# Nanobody swaps against a PCRF domain-containing protein

The target is a PCRF domain-containing protein from Chloroflexota.

Target sequence: MDALKQEVRQAWEERVIEAQTKIWETIEPELARWQYEQMNAQRLLSKAQDQAGRETWQTQVDVYQMLVIEAENDLEKEQEELALCEAMIAEIDADLAASD

Starting nanobody, numbered sequentially along its chain: QVQLQESGGGLVQAGGSLRLSCAASGRTDSTQYMGWFRQAPGKEREFVAAIRLSSGNTYDADSVKGRFAISRDNAKNTVYLQMNSLKPEDTAVYYCAAFNVVYSGGSPSIYDYWGQGTQVTVSS

Predicted complex (target, then binder):
């Protein structure tokens, strides 16, 4: 009987939903926001006309660069989770098909 | 107000190691990130590594990935930069920084504090 395999499959599907939710609702919006803010800070840095202005905008560029790196690493981590979960579901589906 | 005190810089031969330390004091309870930036002569300051204090997650620049590691003590008041396999290109002043991102009306504001910098010199 394949009821146990379906229960295990459901657990993997719940992890897929969790990872997709983090990506869609948090990580991708944050990444897009930080990339925009970094571009804006770089533009303002290029227009700075004194050392105080350059230091102000250079600090913003530096911090937004770090925030982009954080979001990119978080995205990669969740994409690896998705790939794992999809592989496990595919294995279960193949087993179920072979039992027909 | 956050105060940052750096230590551990110096002269080292290529291939060697150093560990930088940065102790934070003052109002550290609202600090979201601590990290390291560096500036070589004639170059713009660049990001090296950071840690998000709430999660302990760490983030490295590609130029130092696999060679440098940021970490923190249990009290979360001190961060370290372990620098291995040092190259002459790593010669720079290293700055510790602490910062927050605060949203007001949908726009982020950066609140930041910087140490005085410590010189790292890697001889070939």
């Amino acid at each position: 009987m394949d009821a146990l395999k379906q229960e295990v499959r459901q657990a993997w599907e719940e992890r897929v939903i969790e990872a997709q939710t983090k990506i869609w609702e948090t990580i991708e919006p944050e990444l897009a926001r930080w990339q925009y803010e970094q571009m804006n800070a770089q533009r303002l840095l290029s227009k700075a006309q004194d050392q105080a202005g350059r230091e102000t905008w250079q600090t913003q560029v530096d911090v937004y660069q770090m925030l982009v790196i954080e979001a990119e690493n978080d995205l990669e981590k969740e994409q690896e989770e998705l790939a794992l979960c999809e592989a496990m579901i595919a294995e279960i589906d193949a087993d179920l098909a072979a039992s027909d | 107000q956050v105060q940052l005190q750096e230590s551990g810089g110096g002269l080292v031969q290529a291939g060697g190691s150093l560990r930088l330390s940065c102790a934070a004091s003052g109002r550290t309870d609202s600090t979201q990130y601590m990290g390291w930036f560096r500036q070589a002569p004639g170059k713009e300051r660049e990001f090296v590594a950071a840690i998000r204090l709430s999660s302990g997650n760490t983030y490295d620049a590609d130029s130092v990935k696999g060679r440098f590691a940021i970490s923190r003590d249990n009290a979360k008041n001190t961060v370290y930069l372990q620098m291995n396999s040092l190259k002459p290109e790593d010669t720079a002043v290293y700055y510790c920084a602490a910062f927050n991102v605060v949203y007001s009306g949908g726009s982020p504001s950066i609140y930041d504090y910087w140490g005085q910098g410590t010189q790292v010199t890697v001889s070939s």

Every structure and outcome here is a computer prediction, with no lab measurement behind it.

## CDR contacts with the target helices

Problem: Binder Arg52 in CDR2 forms a salt bridge with target Glu70. How does p.Arg52Tyr fare?

Solution: Predicted binding is weaker, so the starting design stays. The mutant cannot be placed reliably, perhaps because neutral tyrosine cannot replace the charge pair.

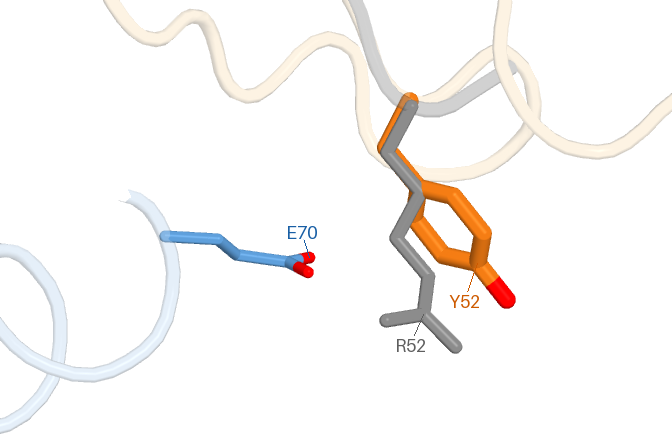
p.Arg52Tyr overlaid on the earlier pose near target Glu70, with the old side chain gray, the new orange and target residues blue. In every panel, a dashed line is a polar contact in that particular model; the discussion ignores those that don't recur across predictions.

Problem: Binder Ile110 in CDR3 rests against target Gln60, Val63 and Tyr64. What does p.Ile110Tyr do?

Solution: It underperforms in silico and is dropped. Its pose is uncertain, though a bulky polar ring may simply suit this patch poorly.

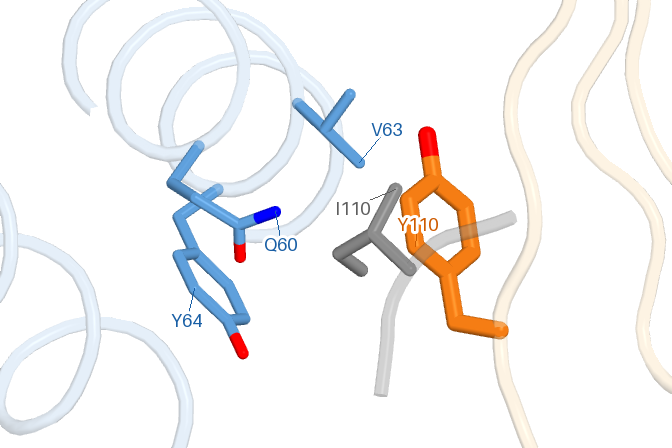
p.Ile110Tyr overlaid on the earlier pose near target Gln60, Val63 and Tyr64.

Problem: Binder Tyr103 in CDR3 lies against target Trp34. What follows from p.Tyr103Leu?

Solution: It comes out ahead in the prediction and becomes the best design so far. Leucine touches the same tryptophan, so contacts leave the gain unexplained, but a ring seems unnecessary.

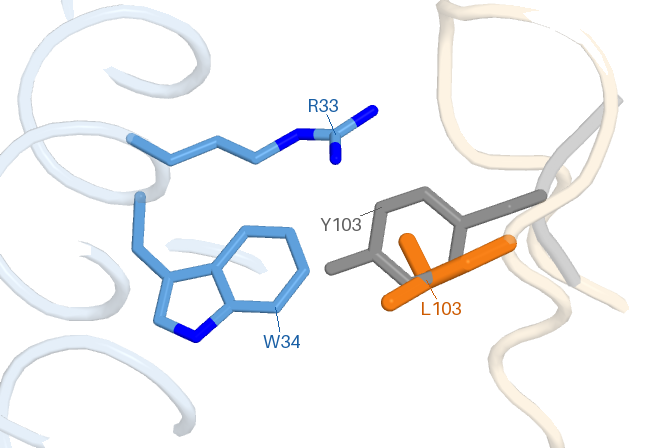
p.Tyr103Leu beside target Arg33 and Trp34.

Problem: Binder Tyr33 in CDR1 touches target Met66, Leu67 and Glu70, hydrogen-bonding to the last. In CDR3, Val101 meets target Leu67, and Ile110 meets target Val63 and Tyr64. How does p.Tyr33Lys + p.Val101Thr + p.Ile110Val compare?

Solution: Predicted binding is much weaker, and the mutant is discarded. No dependable pose emerges. All three swaps reduce hydrophobic surface, a plausible shared cause.

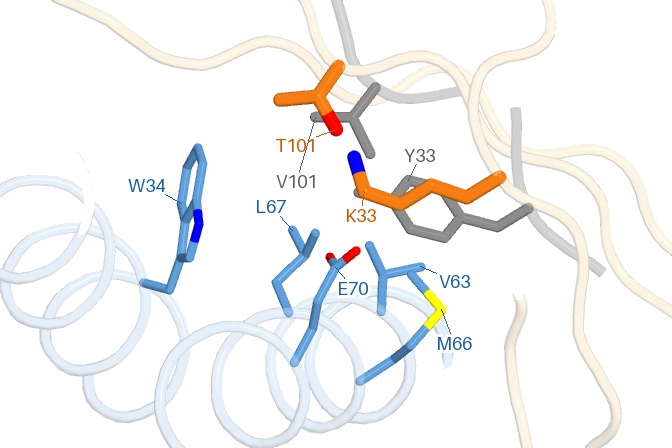
p.Tyr33Lys and p.Val101Thr with target Trp34, Val63, Met66, Leu67 and Glu70.

## Around target Thr59, Val63 and Met66

Problem: Binder Asp112 in CDR3 touches target Thr59. What is the effect of p.Asp112Phe?

Solution: It greatly outperforms the best design so far in silico and is kept. Phenylalanine covers both target Thr59 and Val63, whose methyl groups probably suit a ring better than a charge. In the framework, binder Glu44 gains a salt bridge to target Arg54, while binder Arg45 loses one to target Asp62.

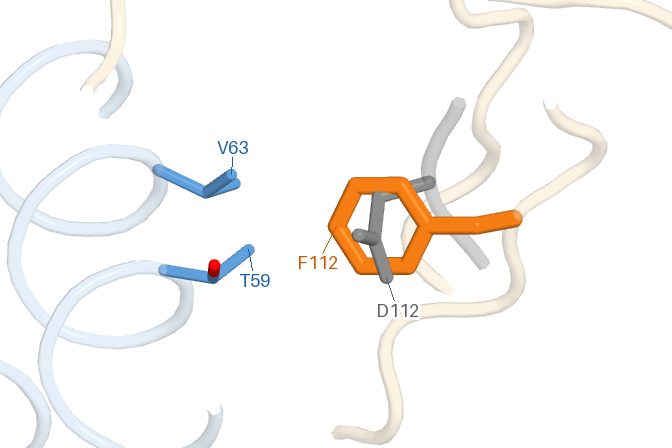
p.Asp112Phe beside target Thr59 and Val63.

Problem: With binder Phe112 against target Thr59 and Val63, how does p.Phe112Trp do?

Solution: The swap is predicted to be harmful, so phenylalanine stays. Tryptophan reaches the same residues, but binder Phe47 loses a backbone hydrogen bond to target Asp62 and binder Arg45 gains one to target Glu55. The larger ring may nudge the framework.

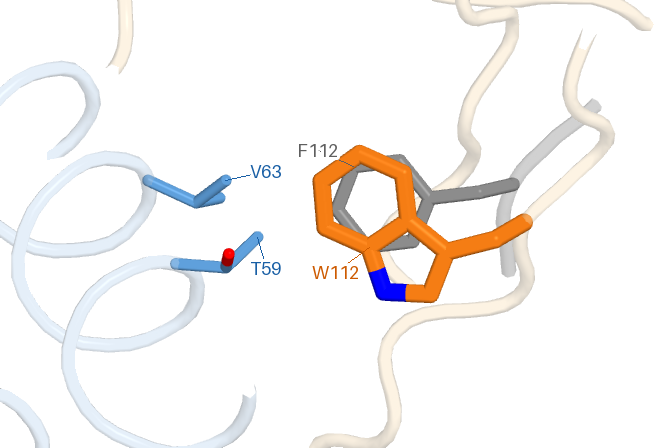
p.Phe112Trp beside target Thr59 and Val63.

Problem: Binder Tyr33 spans target Met66, Leu67 and Glu70. What happens with p.Tyr33Ile?

Solution: It comes out far behind in the prediction and is rejected. No trustworthy pose is found. Hydrophobicity alone seems insufficient, since isoleucine lacks both the ring and the hydroxyl that can bond to target Glu70.

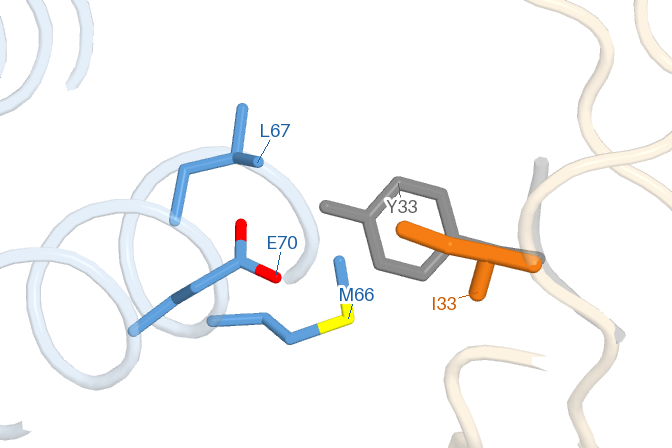
p.Tyr33Ile overlaid on the earlier pose near target Met66, Leu67 and Glu70.

Problem: Binder Ala50 in CDR2 grazes target Met66, Phe99 in CDR3 contacts target Val63 and Met66, and Phe112 covers target Thr59 and Val63. How does p.Ala50Trp + p.Phe99Trp + p.Phe112Asn fare?

Solution: This mutant underperforms badly in silico and is set aside. Binder Trp50 presses on target Met66, but Trp99 retains only target Val63, and Asn112 just brushes target Thr59. Binder Glu44 also loses its salt bridge. Losing Phe112 probably contributes, though no swap is isolated.

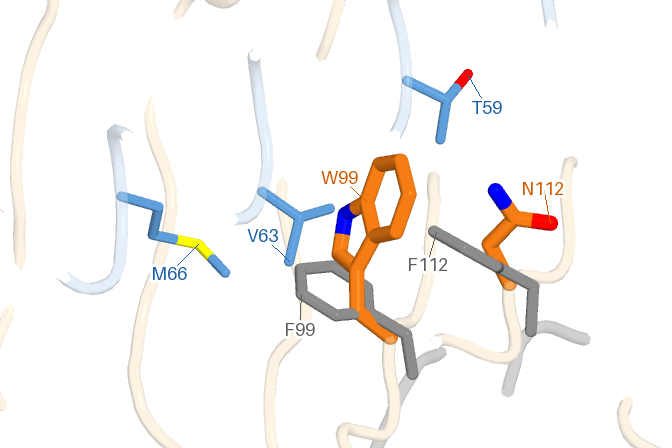
p.Phe99Trp and p.Phe112Asn with target Thr59, Val63 and Met66.

## Around target Glu70 and Trp34

Problem: Binder Ser55 in CDR2 has no lasting contact. In CDR3, Leu103 now touches target Arg33, and Pro108 meets target Trp34, Glu37 and Tyr64. What does p.Ser55Arg + p.Leu103Ile + p.Pro108Thr do?

Solution: Predicted binding is stronger, and all three swaps carry forward. Binder Arg55 forms salt bridges with target Glu70 and Asp74, and Ile103 touches target Arg33 and Trp34. Thr108 keeps proline's contacts and adds hydrogen bonds to target Arg33 and Glu37. Binder Asn57 also bonds to target Glu70. These polar pairings may jointly explain the gain.

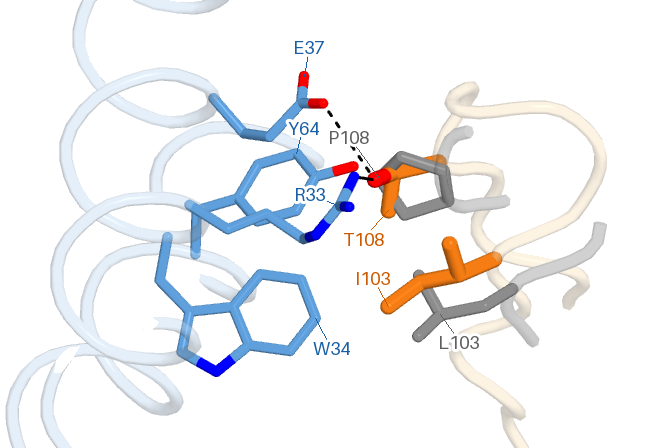
p.Pro108Thr and p.Leu103Ile with target Arg33, Trp34, Glu37 and Tyr64.

Problem: Binder Arg52 pairs with target Glu70. Tyr59 in CDR2 hydrogen-bonds to that glutamate and touches target Met66 and Ile69, while Phe112 covers target Thr59 and Val63. How does p.Arg52Thr + p.Tyr59Glu + p.Phe112Thr compare?

Solution: The set is predicted to be very harmful and is dropped. Its placement is unreliable. Removing a positive charge and adding a negative one near target Glu70 may hurt, as may losing the ring at binder position 112.

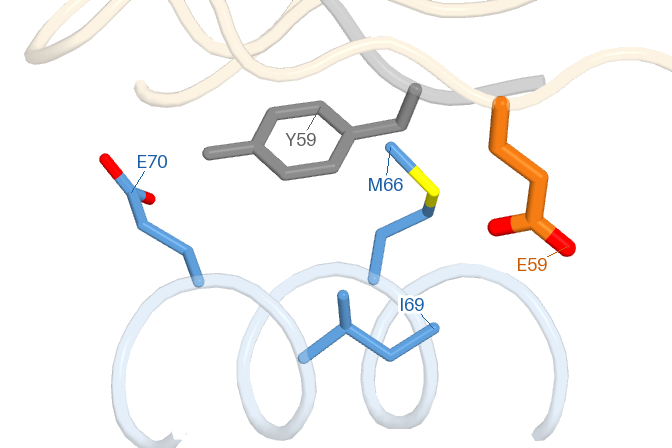
p.Tyr59Glu with target Met66, Ile69 and Glu70.

Problem: Binder Tyr59 still contacts target Met66, Ile69 and Glu70. In CDR3, Val101 touches target Trp34 and Leu67, and Ser109 has no regular partner. What comes of p.Tyr59Asn + p.Val101Ile + p.Ser109Glu?

Solution: The mutant comes out ahead in the prediction and becomes the best design so far. Binder Asn59 keeps only target Met66, Ile101 keeps valine's partners, and Glu109 finds no steady one. Isoleucine may fill its hydrophobic site better, but the contacts offer no clear explanation.

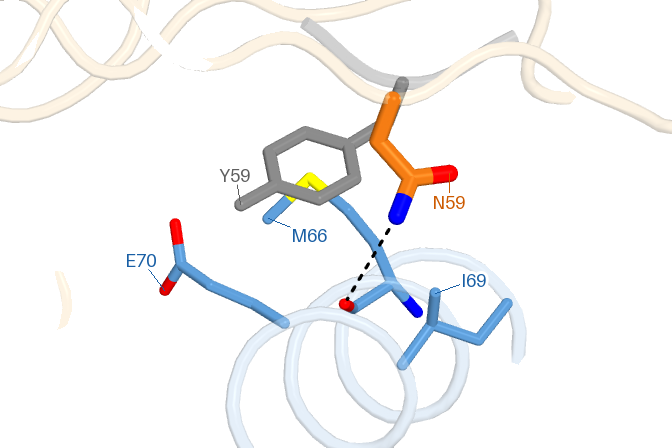
p.Tyr59Asn with target Met66, Ile69 and Glu70.

Problem: Binder Tyr33 spans target Met66, Leu67 and Glu70, Arg55 now pairs with target Asp74 alone, and Asn59 touches target Met66. How does p.Tyr33Asn + p.Arg55His + p.Asn59Trp do?

Solution: Predicted binding is far weaker, so none is kept. Binder Trp59 reaches target Met66 and Glu70, but Asn33 only skims the methionine and His55 has no stable contact. The lost tyrosine contacts and salt bridge probably outweigh the added packing.

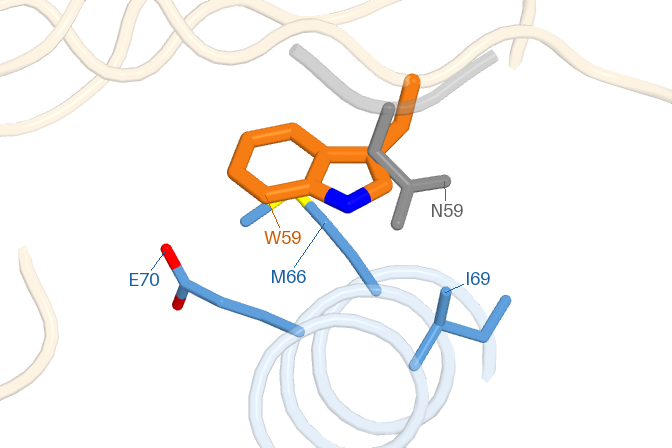
p.Asn59Trp with target Met66, Ile69 and Glu70.

## CDR3 and the neighbouring loops

Problem: Binder Ile101 touches target Trp34 and Leu67, and Ile103 touches target Arg33. Thr108 hydrogen-bonds to target Arg33 and Glu37 and meets target Tyr64. What does p.Ile101Lys + p.Ile103Leu + p.Thr108Asn do?

Solution: It underperforms in silico and is discarded. Binder Lys101 adds a salt bridge to target Glu30, and Leu103 touches target Trp34 and makes a backbone hydrogen bond with target Arg33. Asn108 merely rests on target Glu37, and losing threonine's bonds may outweigh those gains.

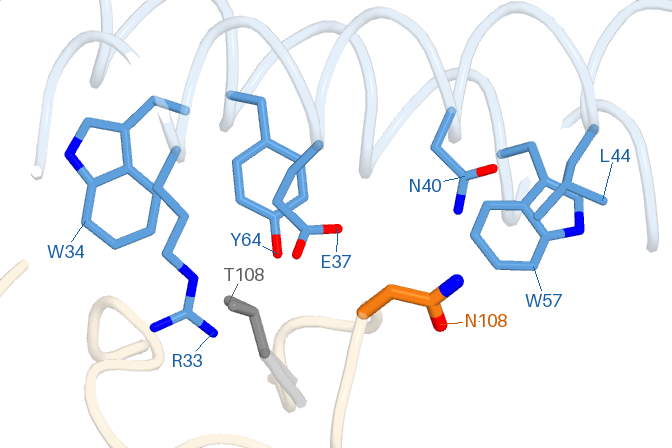
p.Thr108Asn with target residues including Arg33, Trp34, Glu37 and Tyr64.

Problem: Binder Tyr33 bonds to target Glu70, Asn59 touches target Met66, and Ile110 sits on target Gln60, Val63 and Tyr64. How does p.Tyr33Phe + p.Asn59Lys + p.Ile110Pro fare?

Solution: It comes out far behind in the prediction and is rejected. The pose shifts: binder Phe33 contacts target Val63, Met66 and Leu67, Lys59 meets target Asp62 and Met66, and Pro110 moves to target Thr56 and Trp57. The missing hydroxyl and proline's backbone constraint are both suspects.

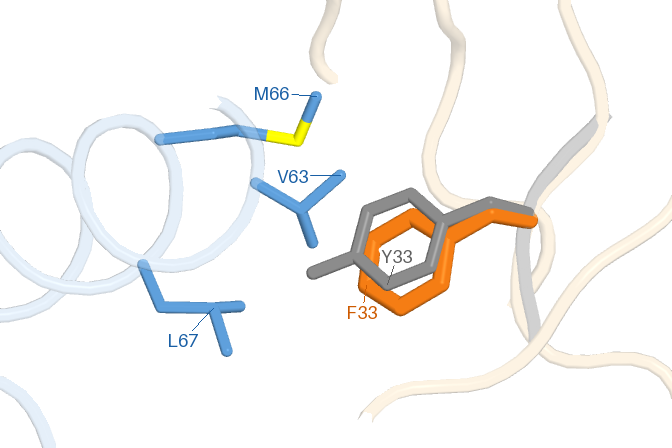
p.Tyr33Phe with target Val63, Met66 and Leu67, the old binder overlaid on the new pose.

Problem: Binder Thr108 bonds to target Arg33 and Glu37 and touches target Tyr64. What about p.Thr108His?

Solution: The swap is predicted to be harmful, and threonine stays. Histidine still bonds to target Arg33, touches target Trp34 and makes a backbone hydrogen bond with target Tyr64. It loses target Glu37, a likely cost.

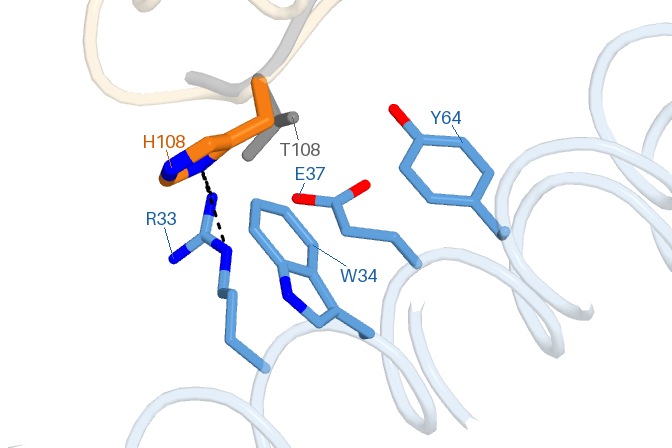
p.Thr108His with target Arg33, Trp34, Glu37 and Tyr64.

Problem: Binder Asn57 in CDR2 hydrogen-bonds to target Glu70. In CDR3, Ile103 rests on target Arg33 and Gly106 grazes it. How does p.Asn57Arg + p.Ile103Gln + p.Gly106Gln compare?

Solution: Predicted binding is much weaker, and the mutant is dropped. Binder Arg57 pairs with target Glu70 and Asp74, but Arg55 loses its bridge. Gln103 makes only glancing contacts, while Gln106 forms a backbone hydrogen bond with target Arg33. Competing arginines, poorer packing or glycine's lost flexibility could each contribute.

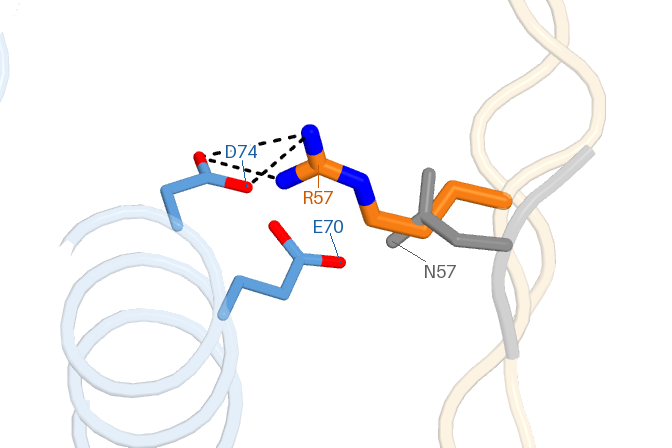
p.Asn57Arg beside target Glu70 and Asp74.

Problem: Binder Thr108 engages target Arg33, Glu37 and Tyr64. What does p.Thr108Gly do?

Solution: It underperforms in silico and is not kept. Glycine makes only a backbone hydrogen bond with target Tyr64, suggesting that threonine's side-chain contacts matter.

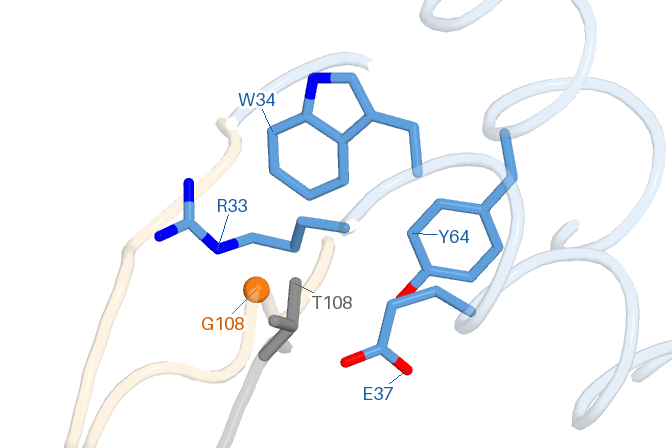
p.Thr108Gly with target Arg33, Trp34, Glu37 and Tyr64.

## The whole interface

The best design overall carries p.Ser55Arg + p.Tyr59Asn + p.Val101Ile + p.Tyr103Ile + p.Pro108Thr + p.Ser109Glu + p.Asp112Phe. Its predicted binding is far stronger than the starting design's, with a confidently modelled interface.

Final sequence: QVQLQESGGGLVQAGGSLRLSCAASGRTDSTQYMGWFRQAPGKEREFVAAIRLSRGNTNDADSVKGRFAISRDNAKNTVYLQMNSLKPEDTAVYYCAAFNIVISGGSTEIYFYWGQGTQVTVSS

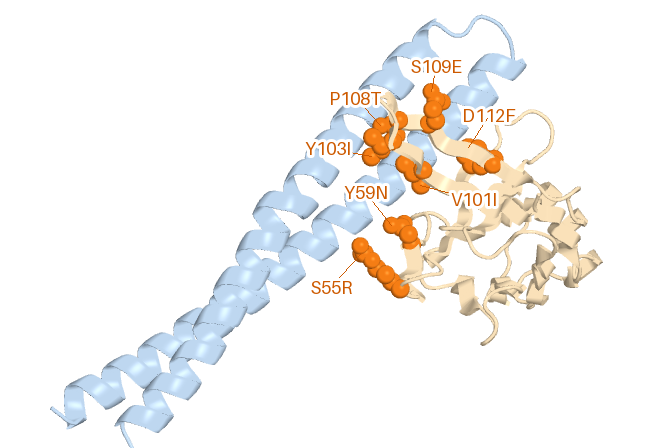
The final complex, with the target pale blue, the binder pale orange and side chains that differ from the start as orange spheres.

The predictions favor hydrophobic cover along the target's helical face: binder Phe112 on target Thr59 and Val63, Ile110 on target Val63 and Tyr64, and Tyr33 on target Met66 and Leu67, with its hydroxyl reaching target Glu70. Aliphatic side chains at binder positions 101 and 103 suit the area around target Arg33 and Trp34, where small, polar binder Thr108 bonds to target Arg33 and Glu37. The acidic target Glu70 and Asp74 are met by binder Arg52, Arg55 and Asn57, although support for positions 55, 57 and 101 comes only from combined swaps.

The predictions argue against isoleucine at binder position 33, tyrosine at 52 or 110, histidine or glycine at 108, and aspartate or tryptophan at 112. They also caution against adding salt bridges while giving up existing contacts.